Antibody Fv variants against a gammaproteobacterial 3D domain-containing protein

The target is a 3D domain-containing protein from Gammaproteobacteria: MALALAVLGTSPAHADSAATWETLEVTATSFTLAEEETKQGNIGLTAFGDQLEPGDKAIAVSRDLIRLGLTHGTKVRVEGLPGTYTVQDKMHRRWRNKIDILFAKRKRALKWGRKNIEIQYLVAGAN

The starting Fv, numbered sequentially along each chain: VH: QVQLQQSGAELARPGASVKLSCKASGYTFTNFNINWVKQRTGQGLEWIGEIDFLDDEIYYNEKFKGKATLTADKSSSTAYMQLSSLTSEDSAVYFCTRKNVSVTKKIGESFYWGQGTLVTVSA VL: QAVVTQESALTTSPGETVTLTCRSSTGANMGKLDANWVQEKPDHLFTGLIGGTSRRIPGVPARFSGSLIGDKAALTITGAQTEDEAIYFCALDTPSGIVFGGGTKLTVL

Backbone model:
């Protein structure tokens, strides 16, 4: 009876065993909410409708990356940063192969600068 | 090998239109954007516009809106640029280019140029 | 409209290191823009060298490198060769499109 219960067919195995971390090299810049001065209304409101706060582990992604699978809510590990980030915004449509990382403080964002780095993003399973 | 093969030289009268072509080979045409660039003698390079196959949008330099019309035929892997209401200022060499910013480790940076098409507008 | 400024001409000698620069007149944050470098040789032969500010295009000789130096993008040729005599254009990818510099004529004597 163990085979039918534990391993086989009736379970939604795709939810657990099919999720994988994919690796991608990107150009990474950073931003703070203080630097969004062109938005007079609701600072931190993203194109996906999320409200960002200082200290959130959030990234914006270029549109080509969204089509590659970095969609709203996708979990991302960033080379050189601790923890797991979440895709919560999109960058301007001209950009390709880029992410923009939210930092709480401007000094840290300036020190990050611009880097070509590796990221890992979590992809829900599919054939 | 990636190639952008452009159509031959054009001689046109003021007020006419010409349609230039750029046939791509050696890659999947719709995976990369096509840009058009103008070079007048002694004037450097000007970006005209871009066909973005990710969303089927066309972006123009404001200076060339109404002058240039960009289209593509995906089935023949060919991009086109039509120049309308020609004047002597449209006399130039026109290039199609394909630029890639790497999306994966396996697809490197690229910036391919066609050989150019000379357009001469003479009264 | 942004203006992209390059040196109009530079002269170097074989074996020397030479650096070409590229700056936006609008004071755009060069760290957020992509700079690309293209070589033009006679009869409109254009060859891409650098994309994404610092990424050498495959097949381009290793003596070519791209970087940021302060508020400028830079193309460095380490150990210039006589065949490097050409015109070098900087192309900035901006949110509104591509902006070309005026080109730098490099003479190698």
């Amino acid at each position: 009876m163990a085979l039918a219960l534990a391993v086989l067919g009736t379970s939604p195995a795709h939810a657990d065993s099919a999720a994988t971390w994919e690796t991608l090299e990107v150009t990474a810049t950073s931003f703070t909410l203080a630097e969004e001065e062109t938005k007079q209304g609701n600072i931190g409101l993203t194109a996906f409708g999320d409200q960002l706060e200082p200290g959130d582990k959030a990234i914006a992604v270029s549109r080509d990356l969204i089509r590659l699978g970095l969609t709203h809510g996708t979990k991302v590990r960033v080379e050189g940063l601790p923890g797991t980030y979440t895709v919560q915004d999109k960058m301007h449509r001209r950009w390709r192969n880029k992410i923009d990382i939210l930092f709480a403080k401007r000094k840290r964002a300036l020190k990050w600068g611009r880097k070509n780095i590796e990221i890992q993003y979590l992809v829900a399973g599919a054939n | 090998q990636v190639q952008l093969q452009q159509s031959g030289a054009e001689l046109a009268r003021p007020g006419a239109s010409v349609k230039l072509s750029c046939k791509a080979s050696g890659y999947t045409f719709t995976n990369f954007n096509i840009n058009w660039v103008k070079q007048r003698t002694g004037q450097g390079l000007e970006w005209i516009g871009e066909i973005d196959f990710l969303d089927d949008e066309i972006y123009y330099n404001e200076k060339f809106k109404g002058k240039a019309t960009l289209t593509a035929d995906k089935s023949s892997s060919t991009a086109y640029m039509q120049l309308s209401s020609l004047t002597s200022e449209d006399s130039a060499v026109y290039f199609c280019t394909r630029k890639n910013v790497s999306v994966t480790k396996k697809i490197g940076e690229s910036f391919y140029w066609g050989q150019g098409t000379l357009v001469t507008v003479s009264a | 409209q942004a203006v992209v400024t390059q040196e109009s001409a530079l002269t170097t000698s074989p074996g020397e290191t030479v650096t070409l620069t590229c700056r936006s007149s609008t004071g755009a944050n060069m760290g957020k823009l992509d700079a690309n470098w293209v070589q033009e040789k006679p009869d409109h032969l254009f060859t891409g060298l650098i994309g994404g500010t610092s990424r050498r295009i495959p097949g381009v000789p290793a003596r070519f490198s791209g970087s940021l130096i302060g508020d400028k993008a830079a193309l460095t040729i380490t150990g210039a060769q006589t065949e490097d005599e050409a015109i070098y254009f900087c192309a900035l990818d901006t949110p509104s499109g591509i902006v070309f510099g005026g080109g730098t004529k490099l003479t190698v004597l």

All structures and binding outcomes here are computed predictions, not laboratory measurements.

The first variant combines VH L54→Q and VL M30→Y. L54 rests against target R67, while M30 only grazes target R114. It ranks lower than the starting design, which remains the reference until a variant outranks it. The model cannot place it reliably; a polar amide may suit the aliphatic stem of R67 less than leucine does.

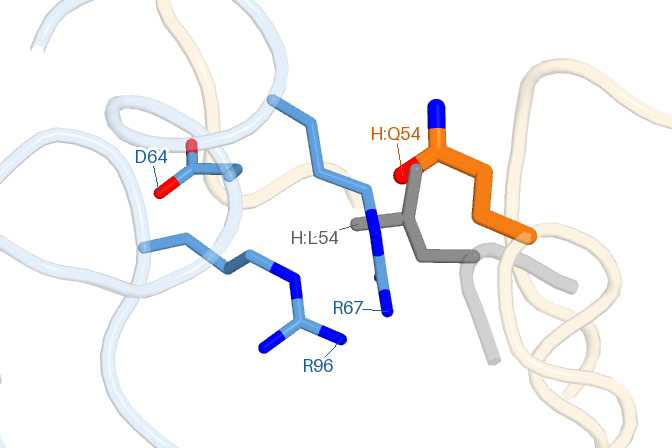
VH L54→Q near target D64, R67 and R96, overlaid on the reference pose, with the old side chain gray, the new orange and target residues blue. Throughout, dashed lines are the polar contacts of just the one model drawn; the discussion ignores those that don't recur across predictions.

VL S96→Y and G97→Y replace CDR-L3 residues that brush target R94. The pair ranks lower, with an uncertain binding mode. Aromatic rings may crowd this turn.

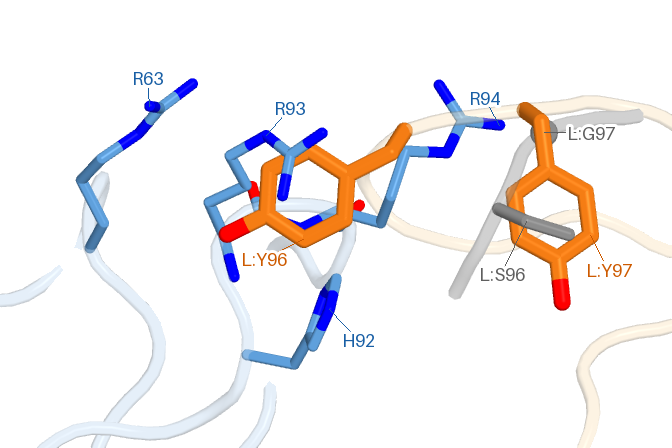
VL S96→Y and G97→Y overlaid on the reference pose, with target R63, H92, R93 and R94.

VH Y59→N changes a tyrosine that lies against and hydrogen-bonds to target R93, and VL G97→P changes the glycine beside target R94. This variant ranks lower and has no dependable placement. Proline may restrict a backbone that needs glycine's freedom, though either replacement could be responsible.

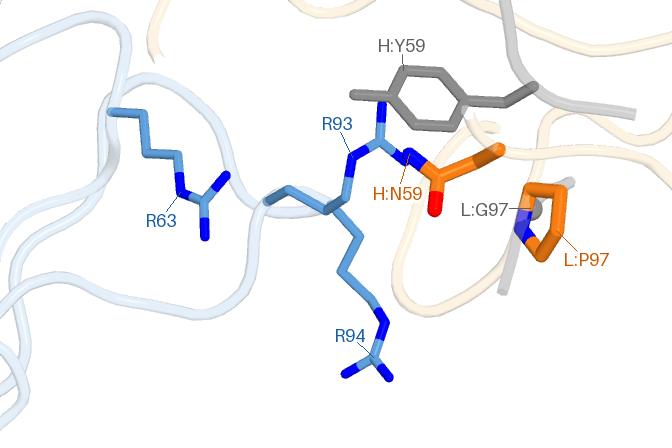
VH Y59→N and VL G97→P with target R63, R93 and R94.

Next come VH L54→I, against target R67, and VH V101→T, against target R96 and N97. Together they rank lower. The docking is unresolved, so a cost from the altered branching or the added hydroxyl is conjecture.

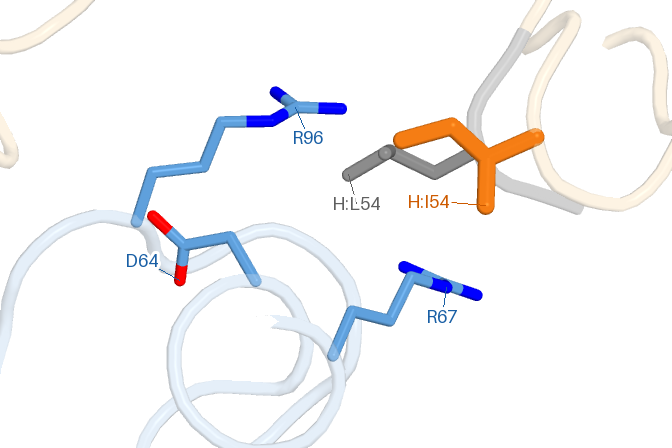
VH L54→I with target D64, R67 and R96.

VL K32→E is paired with VL P95→F. K32 forms a salt bridge with target D100 and hydrogen-bonds to target S30 and K98, while P95 sits against target H92 and W95. The result ranks lower, without a trustworthy pose. Glutamate would plausibly repel D100, and phenylalanine could reshape CDR-L3.

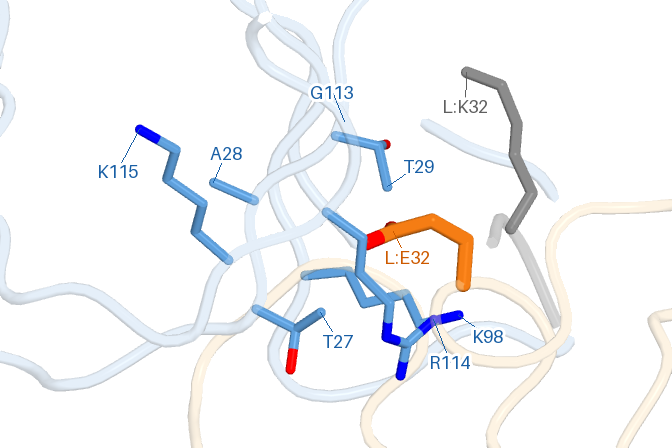
VL K32→E overlaid on the reference pose, among target T27, A28, T29, K98, G113, R114 and K115.

VH T104→L alters a marginal contact with target L24, and VL D34→Y replaces the salt-bridge partner of target K98 and R114. The variant ranks lower and cannot be positioned with confidence. Losing an acid between basic side chains is the likelier cost.

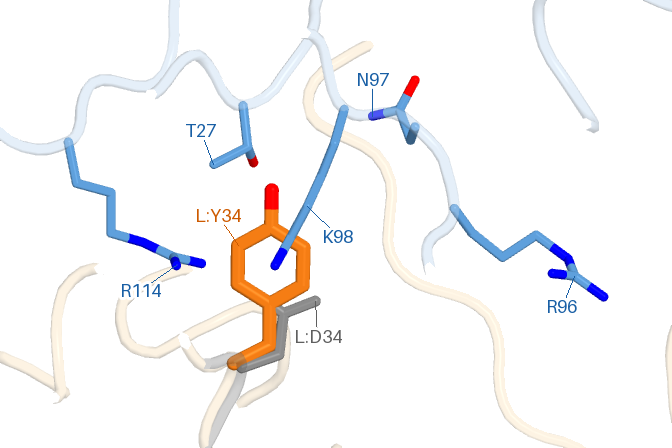
VL D34→Y overlaid on the reference pose, with target T27, R96, N97, K98 and R114.

VH V101→T, beside target R96 and N97, returns with VL L33→F. L33 leans on target W95 and hydrogen-bonds to target R114 through its backbone. This combination ranks lower, its pose again uncertain. The ring may be too bulky, although both variants carrying T101 have fallen behind.

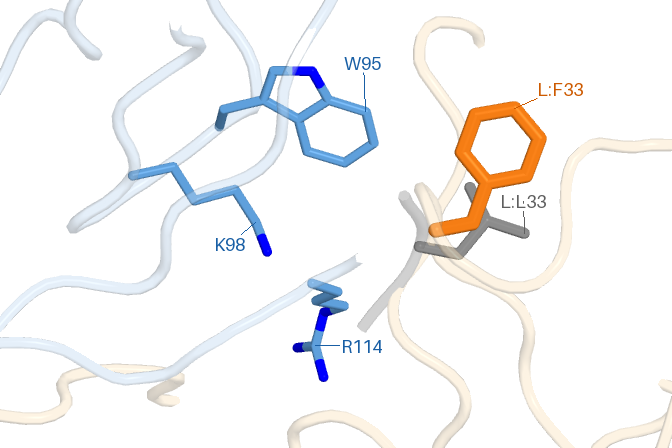
VL L33→F with target W95, K98 and R114.

VH S102→M changes a residue with a backbone hydrogen bond to target N97, while VL K32→N changes the lysine paired with target D100. The variant ranks lower, and no reliable complex emerges. Asparagine lacks lysine's reach and charge, which may matter here.

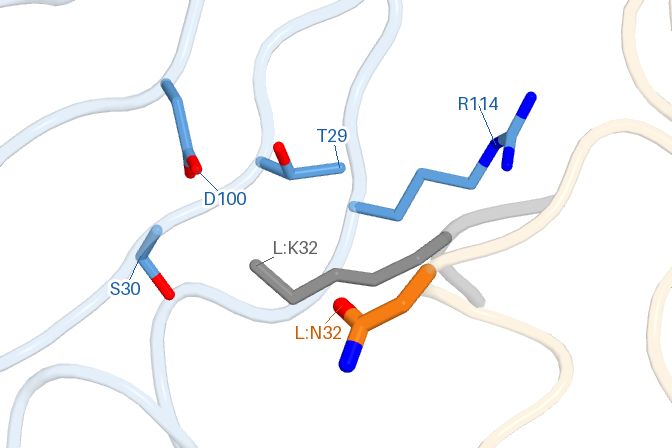
VL K32→N with target T29, S30, D100 and R114.

VL G97→A and I98→T both lie at the fringe of target R94. They rank lower, with the binding mode left open. Every replacement of G97 has accompanied a drop, suggesting that the turn prefers glycine, though none was tested alone.

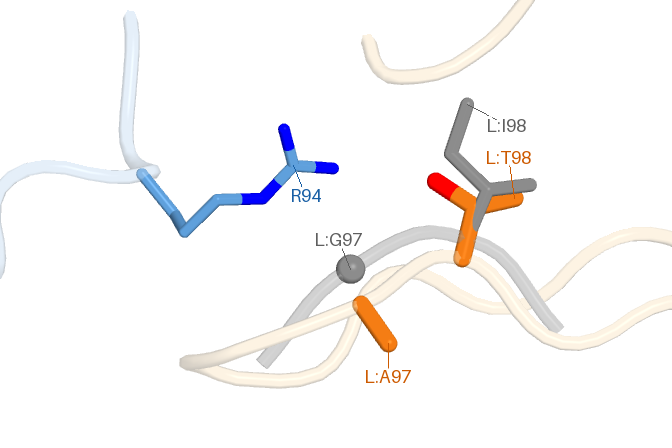
VL G97→A and I98→T overlaid on the reference pose, beside target R94.

In CDR-H3, VH S102→I and V103→I change the backbone partner of target N97 and the valine against target L68. This variant ranks higher and becomes the reference. The positions trade partners, I102 meeting L68 and I103 meeting N97. VL K32 gains contact with target T29, while VH V101 leaves N97 and VH D52 loses its salt bridge to target R63. Extra nonpolar surface near L68 may explain the gain.

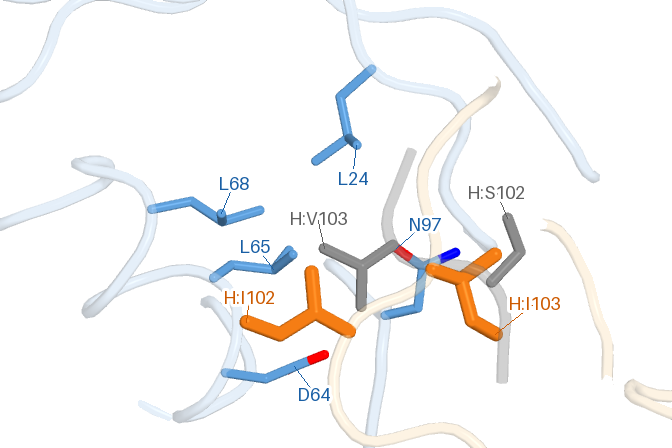
VH S102→I and V103→I with target L24, D64, L65, L68 and N97.

VH I102→L, against target L68, is combined with VL K32→E, at the lysine contacting target T29, S30, K98 and D100. The ranking is much lower and the placement unreliable. Every variant lacking K32 has lost ground, consistent with D100 needing a positive partner.

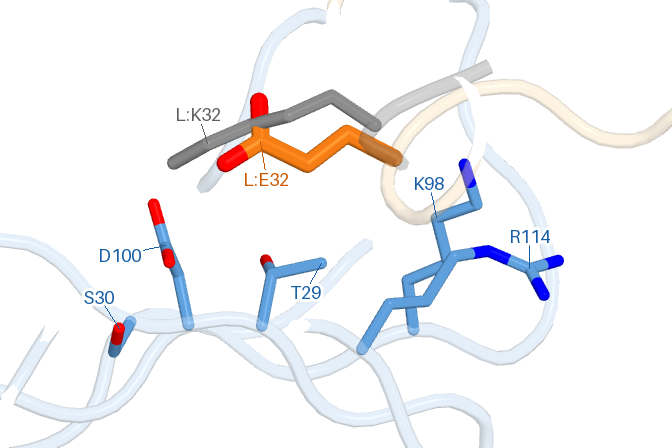
VL K32→E overlaid on the reference pose, with target T29, S30, K98, D100 and R114.

VH Y59→N, against target R93, now comes with VH N100→D, which skims target R96. The variant ranks about level with the reference and is not kept. N59 hydrogen-bonds to R93, and the new aspartate stays peripheral. VH D52 regains target R63 and VL P95 adds a backbone hydrogen bond to target H92, but VL K32 leaves target T29. The ring at VH 59 seems dispensable here, which casts suspicion on VL G97→P in the earlier pairing.

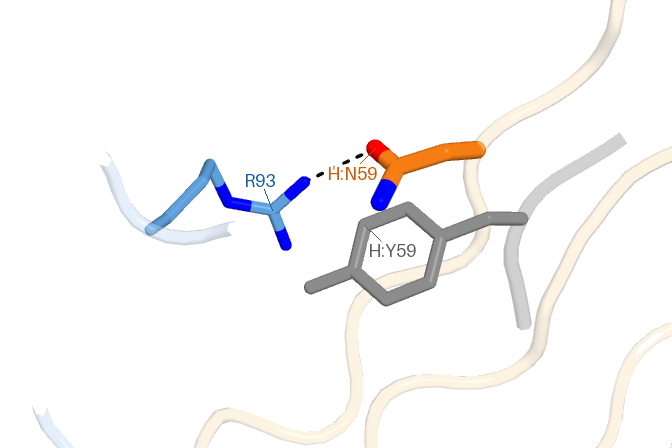
VH Y59→N beside target R93.

VH I102→T replaces the isoleucine against target L68, and VL R55→Y the arginine that hydrogen-bonds to target T27 and N116. This pair ranks far lower, with no settled pose. Nonpolar contact and hydrogen bonding could both suffer.

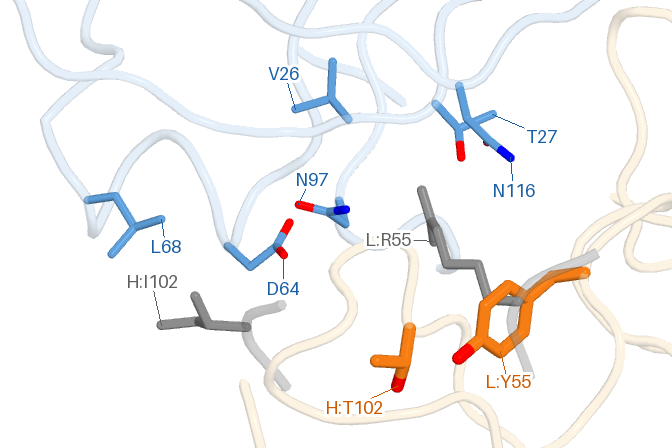
VH I102→T and VL R55→Y with target V26, T27, D64, L68, N97 and N116.

VL G31→P changes a residue whose backbone hydrogen-bonds to target R114, and VL I98→T revisits the edge of target R94. The variant ranks much higher and takes over as the reference. P31 keeps the backbone bond, T98 now hydrogen-bonds to R94, VH D52 recovers its salt bridge to target R63, and VL L68 settles against R114. Proline may stiffen CDR-L1 while threonine gives R94 a polar partner, but their shares cannot be separated.

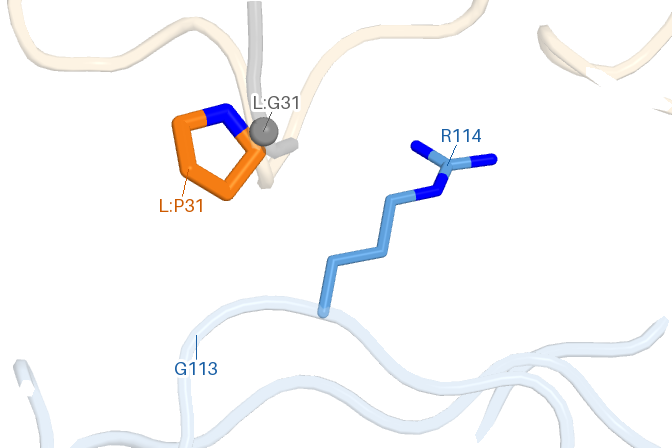
VL G31→P with target G113 and R114.

VH L54→V comes with VL D93→T. L54 now nestles against target R63, D64 and R67, with a backbone bond to R67, while D93 only brushes target R94 and W95. The variant ranks far lower and has no credible docking. Valine may be too short; given the glutamine and isoleucine results, leucine's shape could matter.

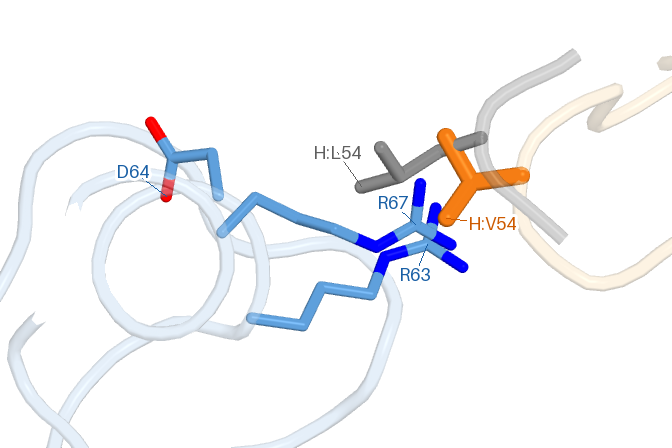
VH L54→V overlaid on the reference pose, with target R63, D64 and R67.

VL D34→S and R55→K follow. D34 contacts target W95 and forms salt bridges with target K98 and R114, and R55 hydrogen-bonds to target T27. This variant ranks lower. S34 holds K98 and R114 by hydrogen bonds alone, while K55 trades T27 for a salt bridge to target E25 and contact with target N116. The new ion pair probably does not make up for those lost.

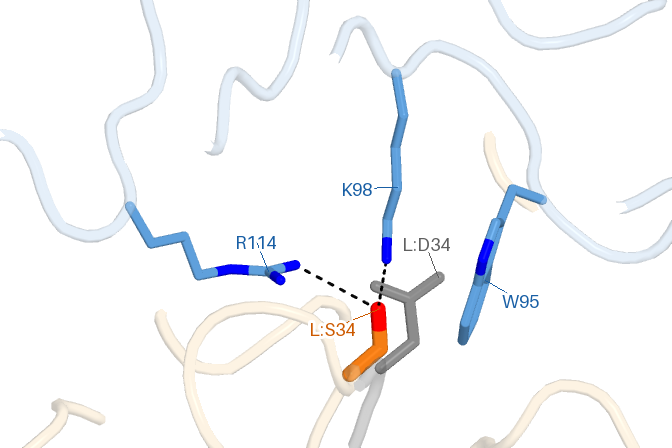
VL D34→S with target W95, K98 and R114.

VH N31→D and VL N29→D replace asparagines with no persistent target contact. The variant ranks higher and becomes the reference. Neither aspartate makes a steady contact, so contacts do not explain the gain; long-range attraction to this arginine-rich surface is one possibility.

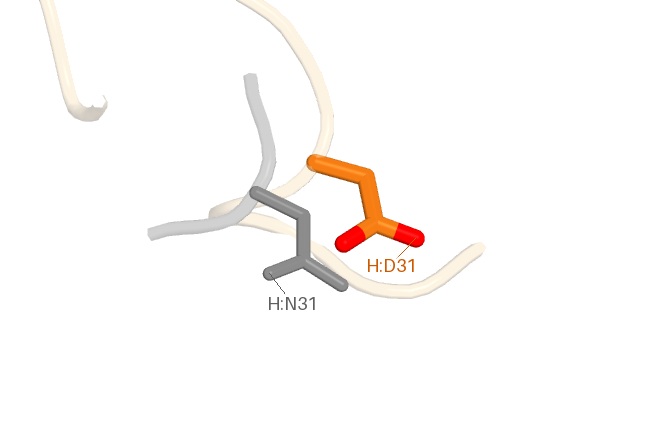
VH N31→D, with no target residue near enough to be drawn.

This last reference is the best design, ranking far higher than the start with a confidently predicted interface. It carries VH N31→D, S102→I and V103→I, and VL N29→D, G31→P and I98→T.

Its sequence is: VH: QVQLQQSGAELARPGASVKLSCKASGYTFTDFNINWVKQRTGQGLEWIGEIDFLDDEIYYNEKFKGKATLTADKSSSTAYMQLSSLTSEDSAVYFCTRKNVIITKKIGESFYWGQGTLVTVSA VL: QAVVTQESALTTSPGETVTLTCRSSTGADMPKLDANWVQEKPDHLFTGLIGGTSRRIPGVPARFSGSLIGDKAALTITGAQTEDEAIYFCALDTPSGTVFGGGTKLTVL

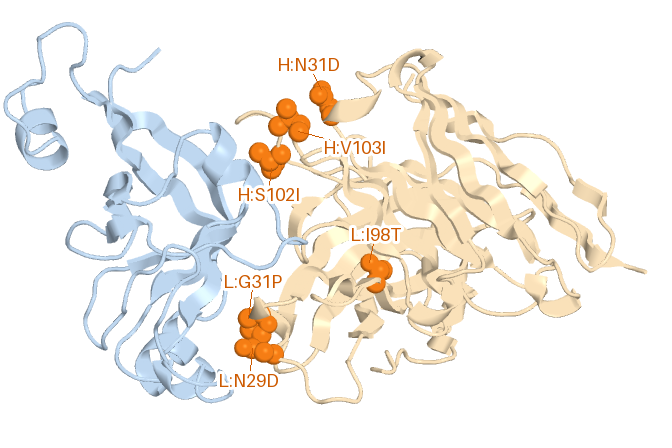
The final complex, with the target pale blue, the binder pale orange and side chains that differ from the start as orange spheres.

The predictions favor a binder that meets this largely basic surface with acids: VH E50 for target R94, VH D52 and D55 for target R63, D52 also for target R96, and VL D34 for target K98 and R114. Target D100 calls for the opposite charge, supplied by VL K32. Nonpolar contact comes from VH L54 against target R63, D64 and R67, VH V101 against target R96, and VL L33 and P95 against target W95. Hydrogen bonds link VL T98 to target R94, VL R55 to target T27, and the backbone of VL P31 to target R114. Isoleucines at VH 102 and 103 are favored as a pair, although neither is among the final model's main contacts.

Since every variant carries paired replacements, the cautions are inferences. The predictions argue against removing the charge at VL 32 or 34, replacing VH L54 or VL G97, and adding aromatic bulk to the VL loops.